# Designing an antibody Fv against PemK

The target is the growth inhibitor PemK from Sphingomonas: MTDFRPGALARVPFPYVDKNRLSHRPAVVVAVVPDGPEGPLLWVLMVTSAENPRWPGDIDVIDNHAAVGLPAPSLIRTAKIATVAARDAEWRGDIGPDLWAAVCERLGRHAQAWQSA

The starting Fv, with VH and VL each numbered sequentially: VH: EVQLQESGPSLVKPSQTLSLTCSVTGDAKTIKYLSWIRKFPGNKLEYMGYIGKDGSTYYHPSLKSRISITRDTSKNQHYLQLSSVTTEDTATYYCANLRLSYWGEGTLVTVSA VL: DIVLTQSPATLSVTPGDSVSLSCRASQSIDDDLHWYQQKSHESPRLLIKYDFELESGIPSRFSGSGSGTDFTLSINSVETEDFGMYFCQQSYTLPFTFGGGTKLEIK

Predicted starting complex, target first:
């Protein structure tokens, strides 16, 4: 049983192409929500290829992608959040304090927009 | 549409440096990362490494002491240098993007005395 | 490095036959497995990405399946333009690695 913490890198199932087939995608855990109906839930940010066009708020993982468990240069897409079950996630690494600080700063910007509305 | 084209000498002597150029034409902004791959006689493919537009690189560990991948952003050109070559470096060399969905035409390089 | 083992090495078929090509990984690579076609004197062409996602412009007779360590490329009703080499490739970890290839040839 893997206990996830904010800042963990995981691979998680997402429903994308086939109604009966889920693709697995890298994602960064930003919150662990205990006591969900079928165990803990994770709030995660999508991770995508650095080849993709950037979205506002994307964080580059270029020089140390392997050390954090990513196979290629990547973007942490802070605007693309999802909820997944912790039991369905596989731990791959930790993004480390510098990237975690950047994630927190970006998420703070998103929260400000909600407060100012 | 983007096009990739390898160029350089087809024959290199042992112990010398193999130098190749990948020219990117068309929609060059599509290529944010440029990879080099080679195909040996006998159909064995080897991923050699990449360079990004930000200058970041990755090199295959077995090649790390001999390989250099560089770029000239003003010319949309990327360069492969492989030093101290032997006959075992004879291969067709390709450039491609990071996801390997766009490939150049390939260029055969023979290492022979 | 992750080793990808393709079988068979050669597959001889008649146009219209349906075939399956195997790729086995030395460890689980989730669905980070891609398939390429390479015809004589041509560059590799991406057919299928992430195990089952058909690349744009590739005919629907091509499909991928499997997960973890066992992957299959299927071609329903082989056409004459399908003959050539087929390679699998993993993007689970660097260095990316390729299988040894399966040659699809006319019987």
């Amino acid at each position: 049983m893997t206990d996830f913490r904010p800042g963990a890198l995981a691979r998680v199932p997402f429903p994308y192409v086939d109604k009966n087939r889920l693709s697995h995608r890298p994602a960064v855990v930003v919150a662990v929500v205990p006591d969900g109906p079928e165990g803990p839930l994770l709030w995660v940010l999508m991770v995508t290829s650095a080849e993709n066009p950037r979205w506002p708020g994307d964080i580059d993982v270029i020089d140390n992608h392997a050390a954090v468990g990513l196979p290629a240069p990547s973007l942490i897409r802070t605007a693309k959040i999802a909820t997944v079950a912790a039991r369905d996630a596989e731990w791959r690494g930790d993004i480390g304090p510098d990237l975690w600080a950047a994630v927190c700063e970006r998420l703070g910007r998103h929260a400000q927009a909600w407060q100012s509305a | 549409e983007v096009q990739l084209q390898e160029s350089g000498p087809s024959l290199v002597k042992p112990s010398q440096t193999l130098s190749l150029t990948c020219s990117v034409t068309g929609d060059a902004k599509t290529i944010k990362y440029l990879s080099w791959i080679r195909k040996f006689p006998g159909n064995k493919l080897e991923y050699m490494g990449y360079i990004g537009k930000d200058g970041s690189t990755y090199y295959h560990p077995s090649l790390k002491s001999r390989i250099s991948i560089t770029r000239d952003t003003s010319k949309n050109q990327h360069y492969l240098q492989l030093s101290s070559v032997t006959t075992e470096d004879t291969a067709t060399y390709y450039c491609a993007n990071l996801r390997l969905s766009y490939w150049g035409e390939g260029t055969l390089v023979t290492v022979s005395a | 490095d992750i080793v990808l083992t393709q079988s068979p090495a050669t597959l001889s078929v008649t146009p219209g036959d349906s075939v399956s090509l195997s790729c086995r990984a030395s460890q689980s690579i989730d669905d980070d497995l891609h398939w390429y076609q390479q015809k004589s004197h041509e560059s590799p062409r991406l057919l299928i990405k992430y195990d089952f996602e058909l690349e744009s412009g590739i005919p629907s007779r091509f499909s991928g399946s499997g997960s973890g360590t066992d992957f299959t490329l299927s071609i329903n009703s082989v056409e004459t333009e399908d003959f050539g080499m087929y390679f699998c490739q993993q993007s689970y970890t660097l260095p990316f690695t390729f299988g040894g290839g399966t040659k699809l040839e006319i019987k």

All structures and binding effects below come from computational prediction, not from laboratory measurement.

## The VL loops and CDR-H3

The first mutant puts VH N97F, VL D30K and VL E53W into the starting Fv, which serves as the template until something beats it. All told, this variant is predicted to bind far more weakly. VL D30 normally forms salt bridges with target R11 and R92, so lysine there may be repelled. VH N97 and VL E53 only graze target E51 and S23, respectively. The mutant has no reliable modelled pose, and the three effects can't be separated.

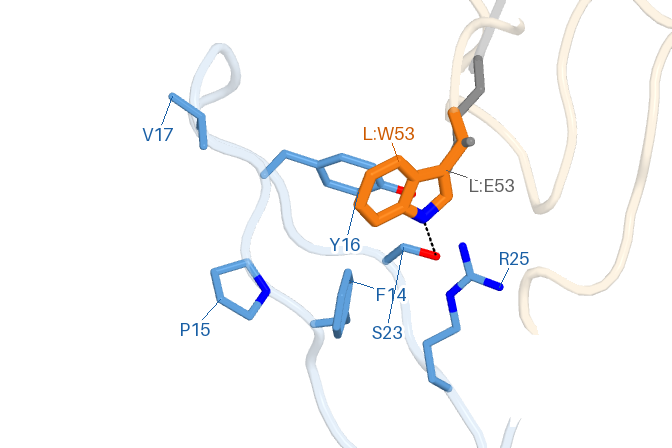
VL E53W near target Y16, S23 and R25, with the old side chain in gray, the new one in orange and target residues in blue. In every panel, a dashed line is a polar contact in that particular model; the description keeps to bonds found in a majority of the models.

With VH L98F, VL D30L and VL Y92F, predicted engagement with the target fades sharply. In the template, VH L98 rests against target E51 and hydrogen-bonds to it through the backbone, while VL Y92 lies against target R92. A rigid ring at VH 98 may fit poorly, though both VL substitutions also alter contacts with the target's arginines.

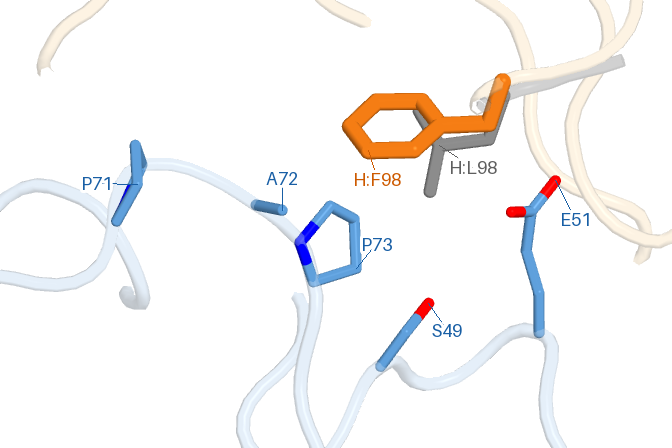
VH L98F beside target S49, E51 and P71 to P73.

VL D30S with VL F52W leaves the Fv about as good a predicted binder, so the template stays. Serine gives up the salt bridges and just brushes target R11 and H24. Tryptophan keeps the phenylalanine's contact with target R21, reaches Y16 and hydrogen-bonds to S23, while VL Y92 gains hydrogen bonds to target E90 and R92. Either gains offset losses, or the aspartate, which sits near the like-charged target E90, contributes little overall.

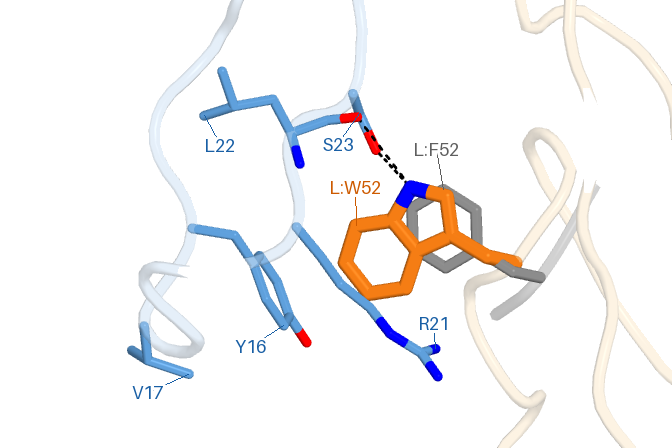
VL F52W among target Y16, R21 and S23.

Following VH L98V and VL D31M, the target is expected to be bound far worse than by the template. VL D31 makes a salt bridge with target R11 and a hydrogen bond to the backbone of target H24, work that methionine is ill equipped for. The shorter, branched valine may also reach target E51 less well. Either could account for the drop.

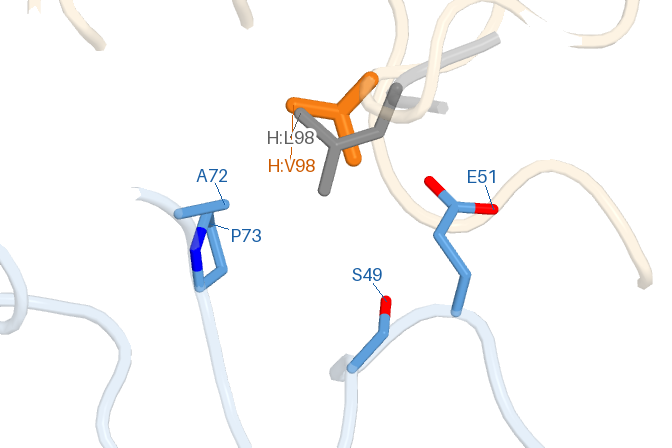
VH L98V next to target E51, A72 and P73.

The mutant carrying VH S56I, VL D31Y and VL F52D is modelled as a much worse binder than the template. It again removes the VL 31 carboxylate from target R11, and it takes away the ring lying against target R21 and S23. VH S56 has only marginal contact with target I62 and D63, so the VL pair looks the likelier cause.

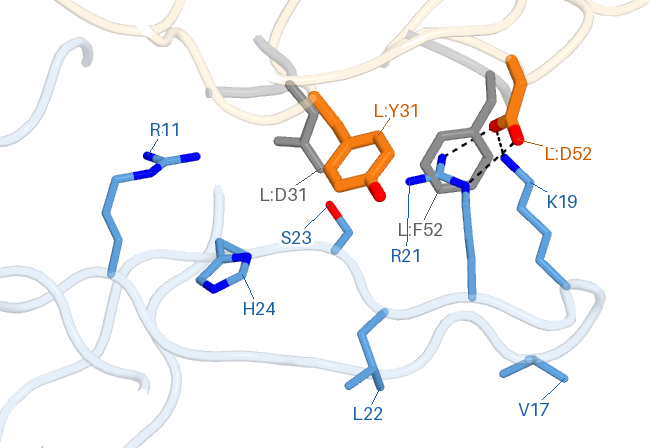
VL F52D and VL D31Y with target R11, R21, S23 and H24.

## CDR-H2, CDR-L2 and CDR-L3

Relative to the template, VH Y50F plus VH N97L greatly weakens the computed association. VH Y50 sits against target P73 and hydrogen-bonds to target H65, and phenylalanine keeps the ring but lacks the hydroxyl. Leucine at VH 97 replaces a polar amide beside the charged target E51. Both remove polar groups, but no dependable pose emerges to show which matters.

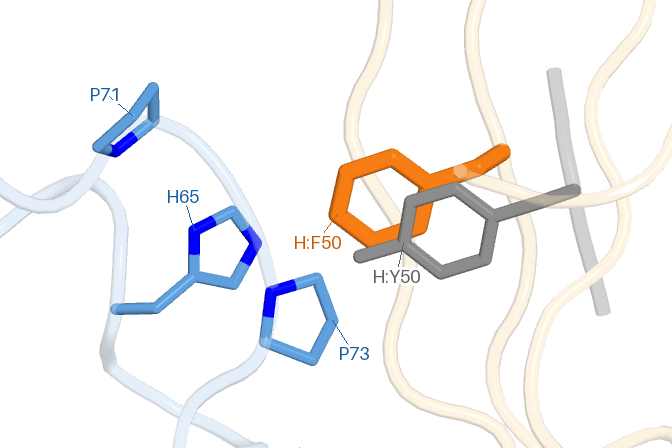
VH Y50F facing target H65, P71 and P73.

Next comes VL E53W alone. On balance, this variant binds far more weakly in the prediction. The glutamate hardly reaches target S23, so lost contacts don't explain the result; perhaps the indole is too bulky here. This substitution could by itself have been enough to sink the first mutant.

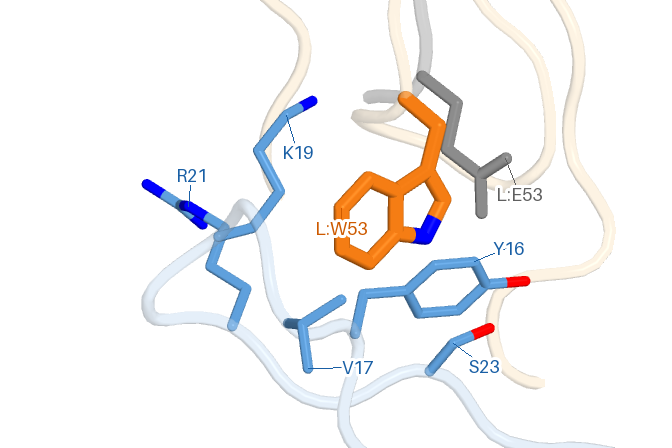
VL E53W near target Y16, K19, R21 and S23.

For VL S91K with VL L94F, modelled engagement fades, though less steeply than in the earlier losses. Both positions face target P71, which VL L94 contacts and VL S91 only skims. Proline offers a small nonpolar surface and no partner for a charge, so lysine and a larger ring may both be awkward neighbours.

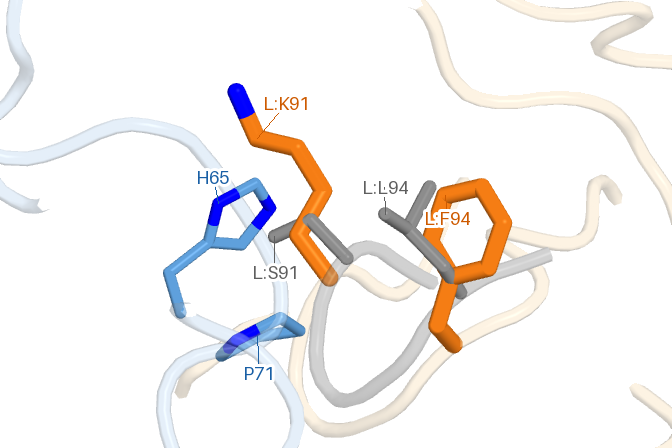
VL L94F and VL S91K with target H65 and P71.

## Around the target's E51 and P71 to P73 loops

VH R99D with VL D32N leaves the Fv a far weaker predicted binder. VH R99 forms a salt bridge with target E51 and a hydrogen bond to target N52, and aspartate would put a negative charge beside that glutamate. Meanwhile, asparagine neutralizes VL D32, a salt-bridge partner of target R11. The electrostatics plausibly suffer at both sites.

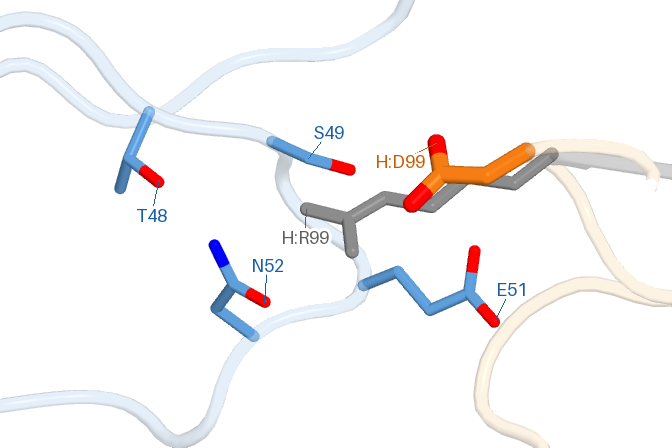
VH R99D beside target S49, E51 and N52.

After VH L98Y and VL D51Y, the target is expected to be held much less well than by the template. This is another aromatic ring in place of the leucine against target E51, consistent with a poor fit there. However, VL D51 also loses the charge that pairs with target R21, so the ring is not tested cleanly.

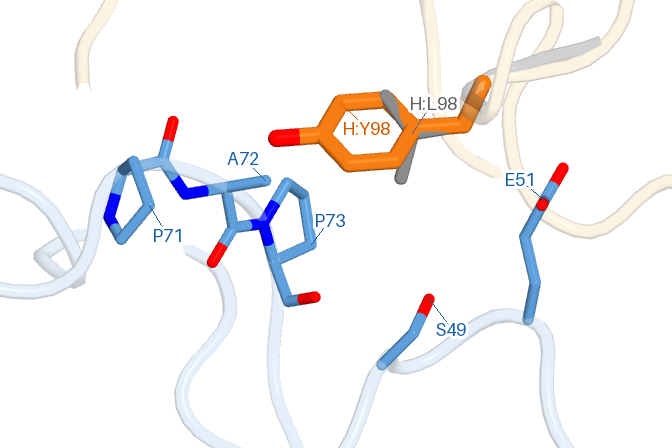
VH L98Y laid onto the template's pose, with target E51, A72 and P73.

Toward this target, the single mutant VH K32Y is computed to be a far worse binder than the template. The lysine lies along target E51 and hydrogen-bonds to the backbone of target N52. A flexible chain ending in an amine suits both jobs, and a stiff phenol probably can't reproduce that geometry.

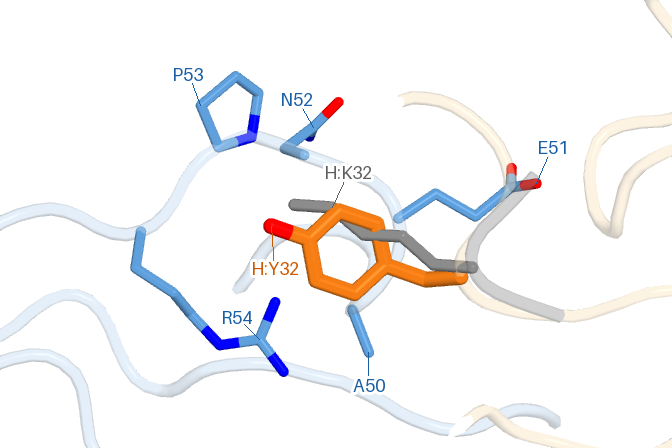
VH K32Y against target residues A50 to R54.

Compared with the template, the combination of VH Y50V, VL S91L and VL Y92N severely weakens the predicted association. It strips away the rings that cover target P73 and R92, and it enlarges the small residue next to target P71. Lost packing and new crowding are both reasonable guesses, but the model can't place this mutant with any certainty.

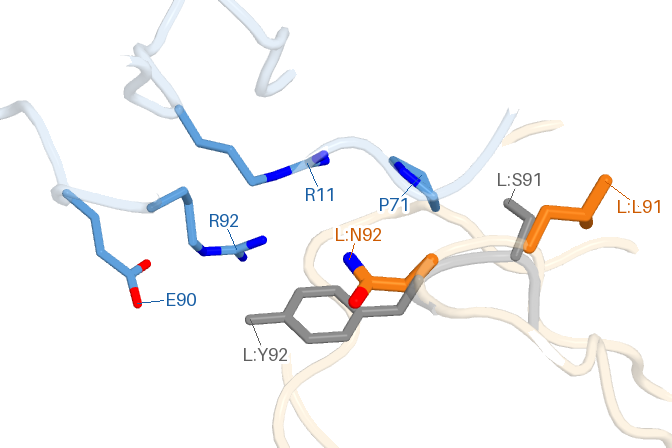
VL Y92N and VL S91L overlaid on the template's pose, with target R11, P71, E90 and R92.

All told, the VH Y33E variant is predicted to bind far more weakly. The tyrosine ring sits against target A50 and P73, both nonpolar. Glutamate offers them less surface and brings a negative charge close to target E51, which suggests that this spot needs an uncharged, hydrophobic face.

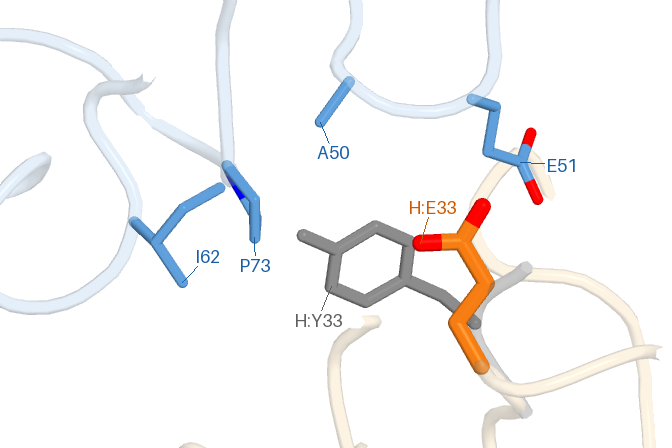
VH Y33E superimposed on the template's pose, with target A50, E51, I62 and P73.

With VH K32P and VH Y50F, computed engagement falls off steeply. Proline has no side-chain donor for the backbone of target N52 and may also bend CDR-H1. That agrees with the sensitivity of VH 32 to tyrosine, while the effect of removing the VH Y50 hydroxyl remains unresolved.

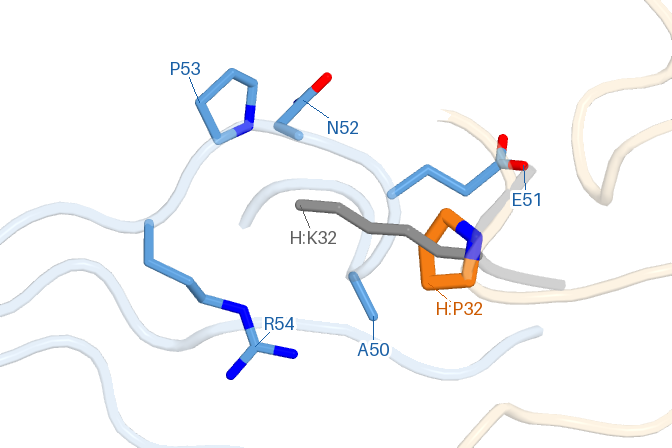
VH K32P near target E51, N52 and P53.

VH Y33F with VL E53Q makes the Fv a stronger predicted binder, and this mutant becomes the template. Phenylalanine keeps the contacts with target A50 and P73, so the hydroxyl appears dispensable. Glutamine drops a charge with little change in size, still grazing target S23 and now R25 too. Elsewhere, VH R99 settles against target E51, and the VL G64 backbone gains a hydrogen bond to target R21. Neither substitution can be credited alone.

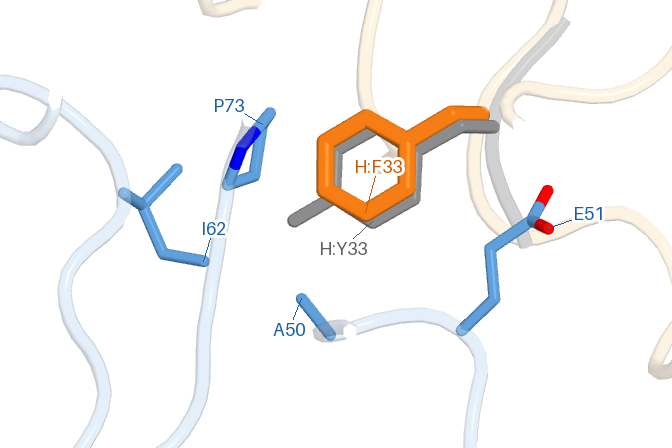
VH Y33F with target A50, E51, I62 and P73.

## CDR-H3 and the patch around target R11

Following VH N97Y, VH R99Q and VL Q53R, the target is expected to be bound far worse than by the new template. In that template, VH N97 touches and hydrogen-bonds to target E51, and VH R99 contacts target S49, E51 and N52. Tyrosine may crowd the glutamate, glutamine gives up the salt bridge to it, and arginine at VL 53 would sit near the like-charged target R25. None is carried forward.

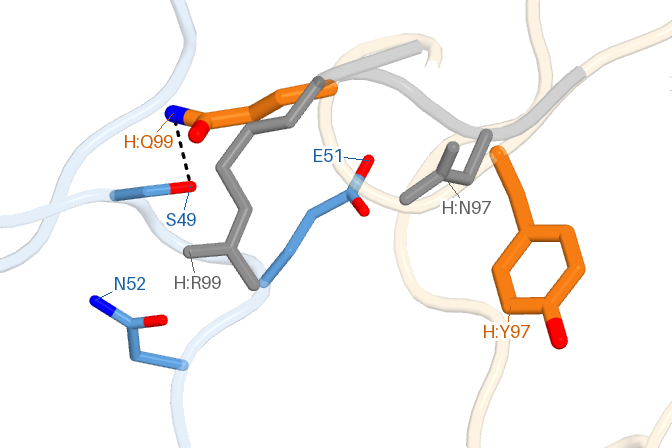
VH R99Q and VH N97Y around target S49, E51 and N52.

The single mutant VL D30M is modelled as a better binder than the template and replaces it. The aspartate pairs with target R11 but lies close to target E90, whereas methionine packs against target R11 and H24. On this patch of mixed charge, a long neutral side chain probably gains more from contact and relieved repulsion than it loses with the salt bridge.

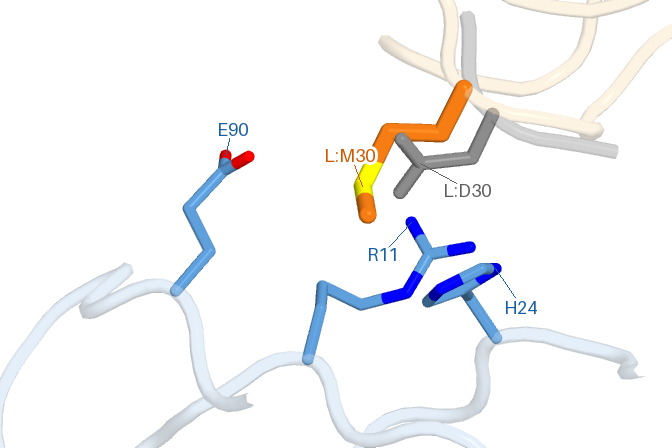
VL D30M among target R11, H24 and E90.

Relative to that template, the set of VH L98M, VH R99S and VL L94P strengthens the predicted association, and all three are kept. Methionine retains the leucine's contacts with target E51 and P73 and adds A72, perhaps because it is unbranched and flexible. Serine loses the arginine's salt bridge and its hydrogen bond to target N52, but bonds to target E51 through both backbone and side chain. Proline stays against target P71, now joined by VL F96. The gain comes despite VH Y50 losing its hydrogen bond to target H65 and VH N97 its packing against target E51, and it belongs to the set as a whole.

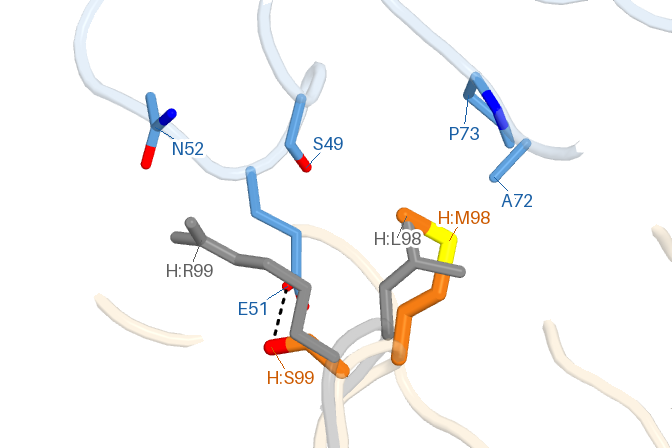
VH L98M and VH R99S with target S49, E51, N52, A72 and P73.

## The whole interface

The best design carries VH Y33F, L98M and R99S with VL D30M, E53Q and L94P. Its interface is modelled with confidence, and it is predicted to bind far better than the starting Fv.

Its sequence is: VH: EVQLQESGPSLVKPSQTLSLTCSVTGDAKTIKFLSWIRKFPGNKLEYMGYIGKDGSTYYHPSLKSRISITRDTSKNQHYLQLSSVTTEDTATYYCANMSLSYWGEGTLVTVSA VL: DIVLTQSPATLSVTPGDSVSLSCRASQSIMDDLHWYQQKSHESPRLLIKYDFQLESGIPSRFSGSGSGTDFTLSINSVETEDFGMYFCQQSYTPPFTFGGGTKLEIK

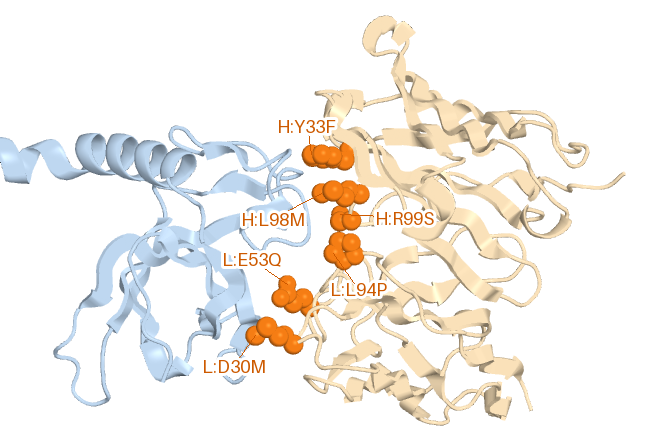
The final complex, with the target in pale blue, the Fv in pale orange and the side chains that differ from the start as orange spheres.

On the VH side, the predictions favor surrounding target E51 with hydrogen bonds and flexible side chains: lysine at 32, asparagine at 97, methionine at 98 and serine at 99. A salt bridge to that glutamate is not required. The nonpolar surface of target A50, P71 and P73 suits rings at VH 33 and VH 50 and a compact nonpolar residue at VL 94.

On the VL side, they favor keeping D31 and D32 paired with target R11, with neutral methionine at VL 30, where target E90 is close. An aromatic residue at VL 52 covers target Y16 and R21, glutamine at VL 53 ends up hydrogen-bonded to target S23, and tyrosine at VL 92 lies against target R92.

The clearest things to avoid, each tested alone, are VH K32Y, VH Y33E and VL E53W. Rings at VH 97 or VH 98, an acid at VH 99 and loss of the carboxylates at VL 31 or VL 32 also look unfavorable in the predictions, although that evidence comes only from combined substitutions.